# Reading a Two-Helix Binder, One Replacement at a Time

The target is a putative transposase (YhgA-like) domain protein from Treponema. The binder is a 78-residue minibinder. Every structure and every binding outcome below comes from a prediction model; none was measured in a laboratory.

Target sequence: MVKRFEDLTLQDYFMFCKVMQNPDLCKRLIEMILSDTIGKITYISVQHNINTYEQAKSVRFDVLVQTENGKFYDVEMQVSNEKNIPKRMRFYQAAIDISFLDKGNFYNNLNDSFIIFICTFDAIGKNRPIYTFENLCIEDKNTPLQDGSQKVILLRFIGNYLKPVY

Starting design: MEEEEEEDDEEEEEYYKAKEKAAEKALKRLEKLLKDIDEDEDGDSDPIDSRQLAVLLLDLMQELGVQFLKEELEEIEE

The predicted pose of the binder on its target:
Amino acid sequence: MVKRFEDLTLQDYFMFCKVMQNPDLCKRLIEMILSDTIGKITYISVQHNINTYEQAKSVRFDVLVQTENGKFYDVEMQVSNEKNIPKRMRFYQAAIDISFLDKGNFYNNLNDSFIIFICTFDAIGKNRPIYTFENLCIEDKNTPLQDGSQKVILLRFIGNYLKPVY
Amino acid sequence: MEEEEEEDDEEEEEYYKAKEKAAEKALKRLEKLLKDIDEDEDGDSDPIDSRQLAVLLLDLMQELGVQFLKEELEEIEE
Repeated sequence: MVKRFEDLTLQDYFMFCKVMQNPDLCKRLIEMILSDTIGKITYISVQHNINTYEQAKSVRFDVLVQTENGKFYDVEMQVSNEKNIPKRMRFYQAAIDISFLDKGNFYNNLNDSFIIFICTFDAIGKNRPIYTFENLCIEDKNTPLQDGSQKVILLRFIGNYLKPVY
Repeated sequence: MEEEEEEDDEEEEEYYKAKEKAAEKALKRLEKLLKDIDEDEDGDSDPIDSRQLAVLLLDLMQELGVQFLKEELEEIEE
């Protein structure tokens, strides 16, 4: 009884994982968030573990997606503001880079990567429904670095899943 | 003790099956709505921003997941 009420947050996460395992829904959702098209999805992994090296922190992605043109998308559902979101996004992006650029490959073969956090709180605090971050030249902010990386925070309201189930 | 563990395992498995059934129903509804939205996009006036649409789909995902789970659990409890 009590277990079932407390599982409503877990049900939302369960649904998210099921939606993202459907390639058509996954592709469309990512495209809506990015307001852009993405390539055909060739790989989806839910709760994907990356073990870097013995003394480094391990990473578990909620959903890791790769498209036919080699781009990686990490999509995370975040319901608790631990006040570490920007650095977690940076660390997750680095984990992708280290895991998927094989020894002997040139750096220009580094895959483009997108870290997308779907938060129920405003991690940036500027009252925007979405924040998109790319590296820009400080001296000329119309000049992007074009390092193939992007970080996105989408603000989502907590809905009816917190209501008691009868 | 072994009977308690087996009973808890059976209850947890039944709950997981209810979550799976609810998710399947919700997925079918989301797929249909997305198809309908895509077919309507050309004929509408100024469309909703795609990022707002993403939020609406995520909200609907949550509502359907909870609604169908509630229905599956009611069938178990009668």

The starting design places two helices on the target. On helix 1, Y16, K19, E20 and A23 meet target F14, L27 reaches target K18 and V19, and D38 forms a salt bridge with target R28. On helix 2, S50, L53, A54 and L57 gather around target M32, L58 covers target L29, I118 and R156, M61 meets target M15, F16 and V19, and L69 rests on target Q11. The site is therefore greasy in the middle, with charged and polar residues around it.

Each step alters the template, meaning the best design so far. A replacement joins the template only if the predicted binding improves.

## Step 1: L53N

L53, near the start of helix 2, packs against target M32. Assess whether L53N, which swaps a greasy side chain for a polar one, damages predicted binding to the target.

Result: It doesn't; predicted binding is stable, and the template is unchanged. N53 only grazes M32. Other binder residues still cover M32, which may be why the lost contact costs so little.

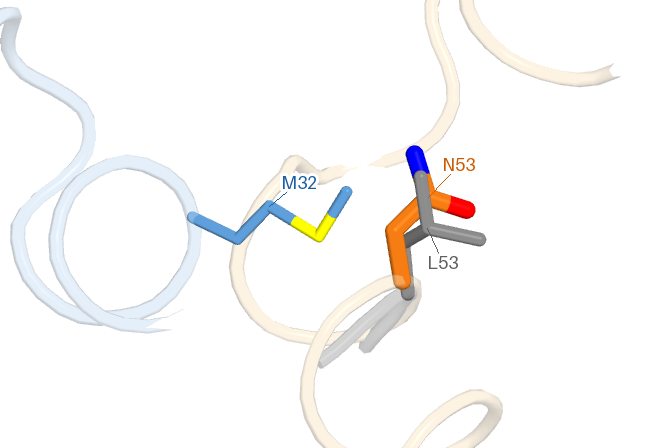
L53N beside target M32, with the old side chain in gray, the new one in orange and the target in blue. Each close-up shows one of several predicted models, with close polar atoms joined by dashes; the text goes by what most predictions agree on, which may be fewer bonds.

## Step 2: D38E

D38, towards the end of helix 1, forms a salt bridge with target R28. Determine whether the D38E variant retains, exceeds or falls short of the template's predicted binding.

Result: It retains it, and the template stays as it was. E38 keeps the salt bridge with R28. The likely reason is that both side chains carry the negative charge that suits an arginine.

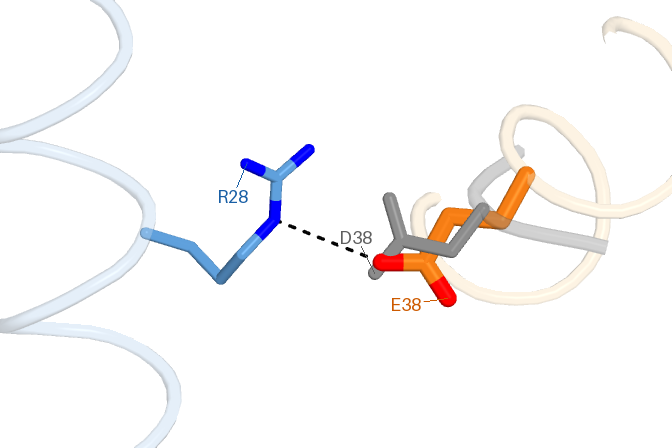
D38E beside target R28.

## Step 3: R51E

R51, on helix 2, packs on target I33 and I130, and its backbone hydrogen-bonds with the backbone of M32. What does R51E, a reversal of charge, do to how well the binder is predicted to recognise the target?

Result: Predicted recognition suffers, and the template is kept. E51 still packs on I130 but loses I33 and the backbone bond to M32. Nearby, S50 gives up its hydrogen bond to target S35, and G65 its backbone bond to Q11. Glutamate is shorter than arginine and opposite in charge, so it probably fits this spot less well.

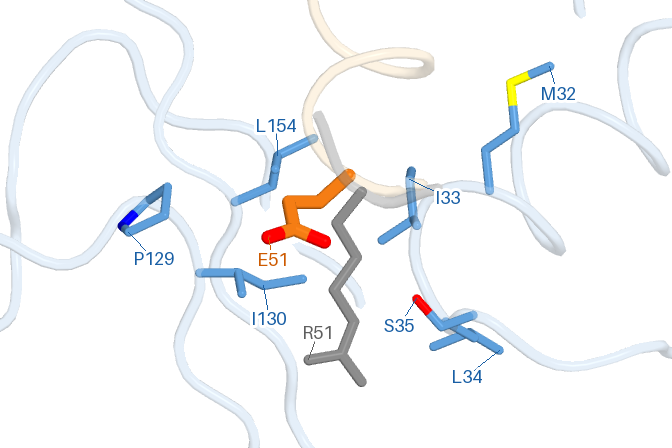
R51E with target residues M32, I33, L34, S35, P129, I130 and L154.

## Step 4: K19E/A26Y/E41H

K19 packs on target Q11 and F14, A26 sits against target M15, and E41, in the loop, forms a salt bridge with target R28. Assess whether making all three replacements damages predicted binding.

Result: It does; predicted binding suffers badly, and the template is kept. The model no longer places the binder with confidence, so there are no new contacts to read. Losing the negative charge opposite R28 and adding bulk at position 26 could both hurt, but the step cannot separate the three changes.

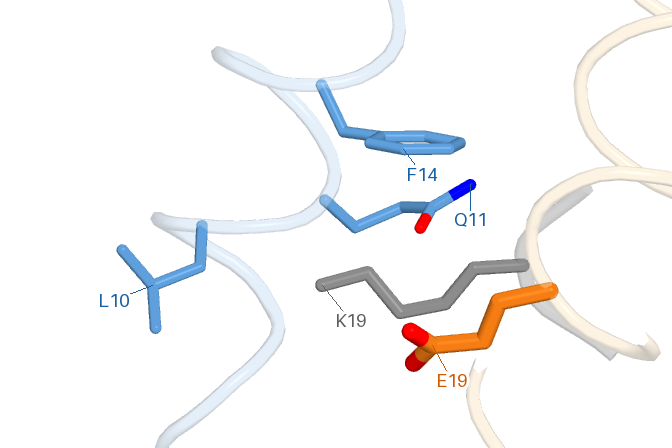
K19E laid onto the earlier design's pose, with target residues L10, Q11 and F14.

## Step 5: E24D/L58A/K70E

L58, in the middle of helix 2, packs on target L29, I118 and R156, and its backbone hydrogen-bonds to R156. E24 and K70 have no steady contact with the target. Determine whether the triple variant retains, exceeds or falls short of the template's predicted binding.

Result: It falls far short, and the template stays. Again the model gives no reliable placement. L58A trims the only one of the three side chains with steady contacts, so the loss of greasy surface is a plausible cause, though not an isolated one.

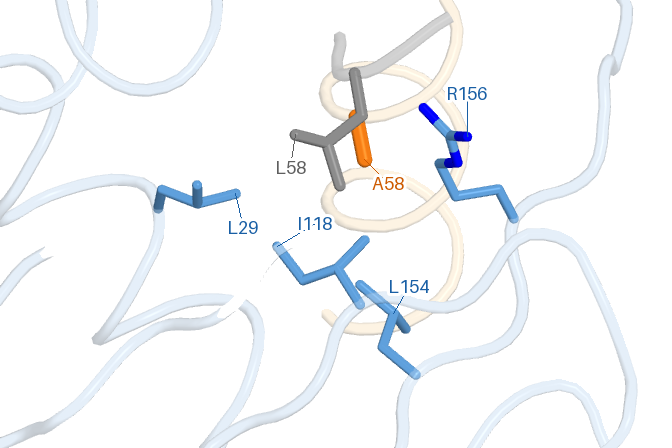
L58A with target residues L29, I118, L154 and R156.

## Step 6: K19Y/A22L/L34Y

All three positions are on helix 1. K19 packs on target Q11 and F14, A22 merely brushes Q11, and L34 packs on target R28. How do these three larger side chains, taken together, affect predicted recognition of the target?

Result: Predicted recognition suffers heavily, and the template is unchanged. No dependable pose remains. Extra bulk along a closely packed helix may be hard to accommodate, but no single replacement can be blamed.

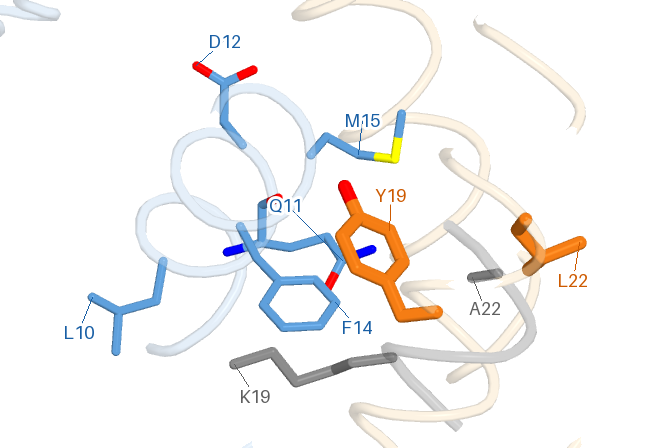
K19Y and A22L laid onto the earlier design's pose, with target residues L10, Q11, D12, F14 and M15.

## Step 7: L57F

L57, on helix 2, packs on target M32 alone. Assess whether L57F, which puts an aromatic ring in place of a leucine, damages predicted binding.

Result: It doesn't; predicted binding improves, and F57 joins the template. F57 packs on V19 and L29 as well as M32. The larger greasy side chain probably fills more of this hydrophobic patch.

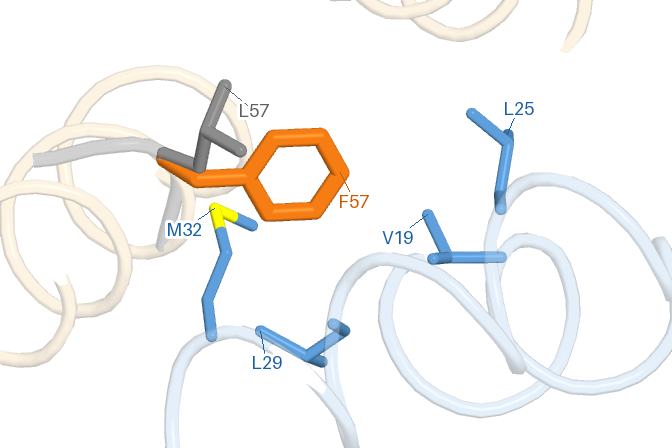
L57F with target residues V19, L25, L29 and M32.

## Step 8: D59N

With F57 in place, D59 on helix 2 just touches target F157. Determine whether D59N, which removes a negative charge, retains, exceeds or falls short of the template's predicted binding.

Result: It retains it, and D59 stays in the template. N59 lightly touches R156 and F157. Elsewhere, R51 gains a backbone bond with M32 while V66 loses its contact with Y161. D59 had little contact to lose here, which may explain the small effect.

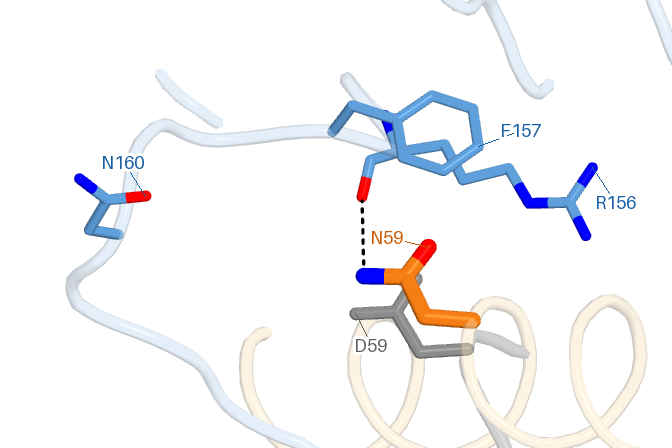
D59N with target residues R156, F157 and N160.

## Step 9: E63S

E63, on helix 2, has only a faint contact with target Y161. What does E63S, a smaller and uncharged side chain, do to predicted recognition?

Result: Predicted recognition looks essentially the same, and the template is unchanged. S63 has the same faint contact with Y161, and A23 now also packs on target K18. A position so lightly engaged probably has little influence.

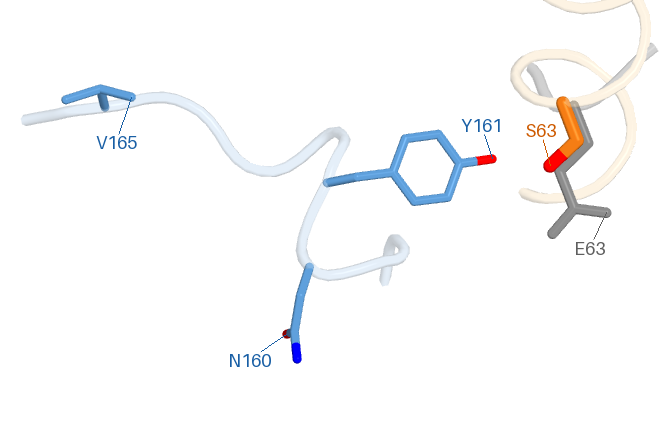
E63S with target residues N160, Y161 and V165.

## Step 10: L53N/Q62H/E63Q

L53 packs on target M32, Q62 packs on target D12, and E63 only skims Y161. Assess whether replacing all three damages predicted binding.

Result: It doesn't; predicted binding is stable, and the template stays as it was. H62 hydrogen-bonds to D12 and also packs on I158, but N53 hardly meets M32, Q63 has no steady contact, and V66 loses Y161. Gains and losses may offset one another, though the contacts don't prove it.

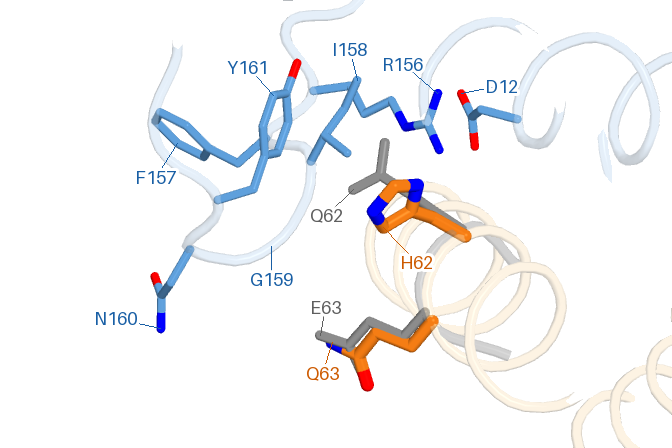
Q62H and E63Q with target residues D12, R156, F157, I158, G159, N160 and Y161.

## Step 11: E20D/A23Y/R51L

E20 packs on target F14 and forms a salt bridge with target K18. A23 packs on F14, and R51 on target I130. Determine whether this triple variant retains, exceeds or falls short of the template's predicted binding.

Result: It falls far short, and the template is kept. Y23 and L51 both touch more of the target than the residues they replace, and Y23 hydrogen-bonds to the backbone of Q11. D20, however, loses its steady contacts, Y16 leaves F14, and V55 leaves L154. The shorter D20 may give up a useful charge pairing, but the replacements were not tested apart.

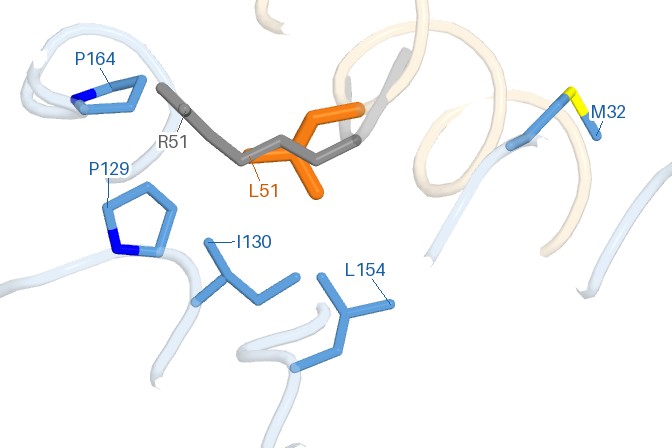
R51L with target residues M32, P129, I130, L154 and P164.

## Step 12: I37V/F57Y/K70W

I37 barely reaches target R28, F57 packs on target V19, L29 and M32, and K70 packs on target L8. How do these three replacements together affect predicted recognition?

Result: Predicted recognition suffers, and the template stays. Y57 keeps all of F57's contacts, adds L25 and hydrogen-bonds to that residue's backbone. W70 loses L8, and V66 loses Y161. The contacts don't settle the cause; a polar hydroxyl in a greasy patch is one possibility.

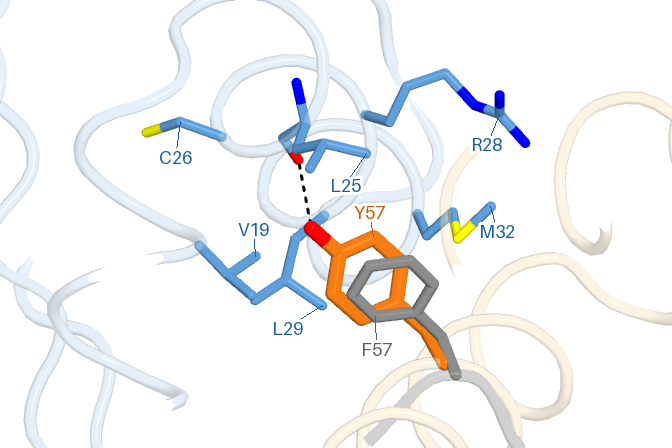
F57Y with target residues V19, L25, C26, R28, L29 and M32.

## Step 13: L58M/E63D/L69A

L58 packs on target L29, I118 and R156, E63 grazes Y161, and L69, late in helix 2, packs on target Q11. Assess whether the three replacements together damage predicted binding.

Result: They do; predicted binding suffers badly, and the template is kept. M58 holds all of L58's contacts and adds F16 and M77. A69 barely meets L8 and no longer packs on Q11, and G65 loses its backbone bond to Q11. The smaller side chain at 69 may leave this end poorly covered, though the step doesn't isolate it.

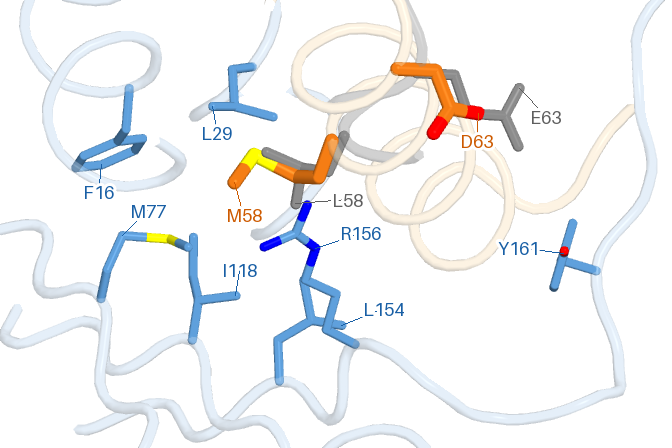
L58M and E63D with target residues F16, L29, M77, I118, L154, R156 and Y161.

## Step 14: F57I

F57 packs on target V19, L29 and M32. Determine whether F57I, still greasy but without the ring, retains, exceeds or falls short of the template's predicted binding.

Result: It falls short, and F57 stays. I57 packs on M32 alone, and V66 loses Y161. The smaller side chain probably cannot cover the patch that the ring covers.

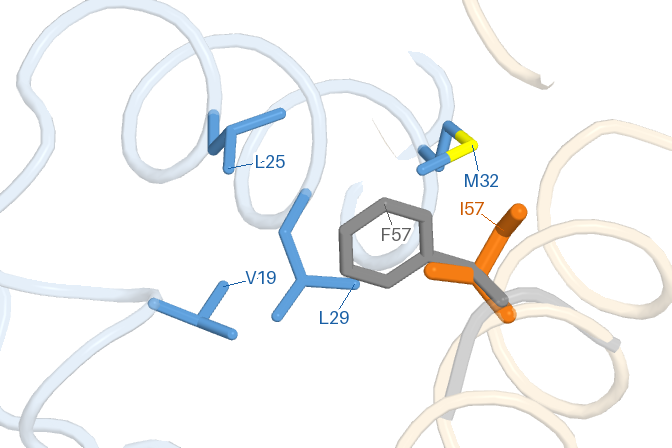
F57I with target residues V19, L25, L29 and M32.

## Step 15: L69H

L69 packs on target Q11. What does L69H, a polar ring in place of a greasy chain, do to predicted recognition?

Result: Predicted recognition suffers heavily, and L69 stays. H69 still packs on Q11, and the changes elsewhere are modest: L30 gains V19 and L25, A23 gains K18, and L27 loses K18. The contacts don't explain so large a drop; the loss of greasy character is only a guess.

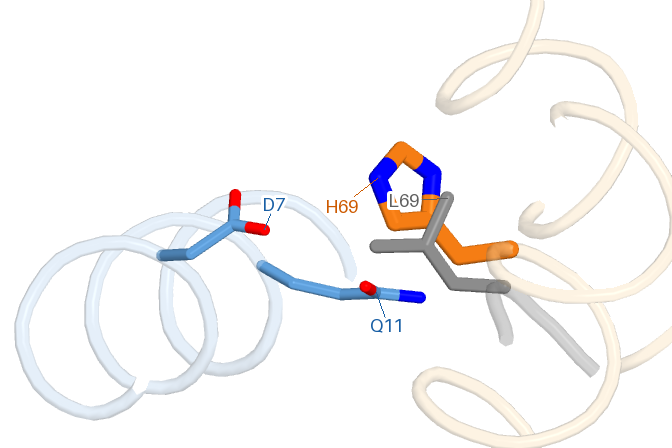
L69H with target residues D7 and Q11.

## Step 16: K19Q/L53N/V66Q

K19 packs on target F14, L53 on target M32, and V66 on target L8 and Y161. Assess whether this trio, which puts three uncharged polar side chains in place, damages predicted binding.

Result: It doesn't; predicted binding improves, and all three replacements join the template. Q19 keeps F14 and hydrogen-bonds to Q11. Q66 keeps L8, gives up Y161 and hydrogen-bonds to D12. N53 barely touches M32. The new polar pairings are a reasonable explanation, but the three share the credit, even though L53N alone made no difference in the starting design.

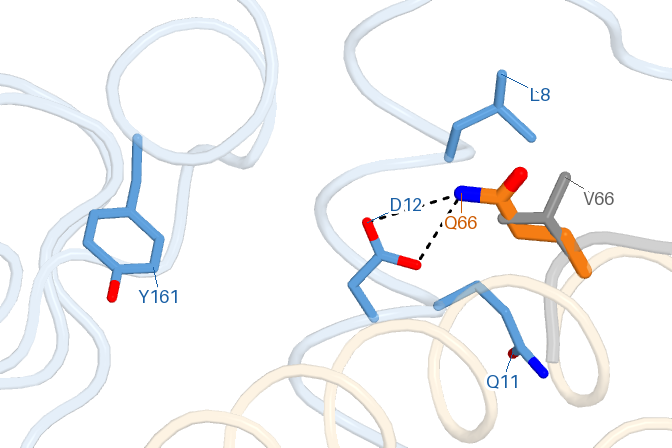
V66Q with target residues L8, Q11, D12 and Y161.

## The final design

The best design carries K19Q, L53N, L57F and V66Q, and its predicted binding is better than that of the starting design.

Final design: MEEEEEEDDEEEEEYYKAQEKAAEKALKRLEKLLKDIDEDEDGDSDPIDSRQNAVLFLDLMQELGQQFLKEELEEIEE

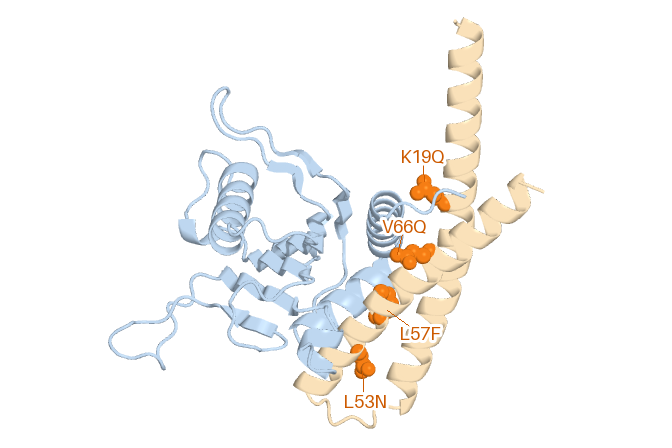
The whole final complex, with the target in pale blue, the binder in pale orange and the side chains that differ from the start as orange spheres.

## What this target wants from a binder

The predictions favor a large, greasy, aromatic side chain at position 57, facing target V19, L25, L29 and M32. Phenylalanine does better there than leucine or isoleucine; tyrosine was tried only alongside other changes, so its case is open. Leucine at 69 is worth keeping, since histidine alone is costly, and alanine appears only in a failing trio. Leucine at 58 covers L29, I118 and R156, but its replacements were never tested singly.

Around that core, the predictions favor matching charge and polarity. Position 38 needs a negative charge facing R28, and aspartate and glutamate serve equally well. E20 pairs with K18 and is sensibly left alone, though its replacement was not isolated. At 51, glutamate is a poor substitute for arginine. Glutamine at 19 and 66, near Q11 and D12, belongs to the improved trio, with credit unresolved between them.

Positions 53, 59 and 63 tolerate certain polar replacements, so they offer room for other goals. What to avoid is shrinking or polarising the greasy contacts at 57 and 69, and, more tentatively, adding bulk at the small helix 1 positions 22, 23 and 26, where larger side chains appear only in failing combinations. Finally, more contacts do not guarantee better predicted binding, as steps 11 and 12 show.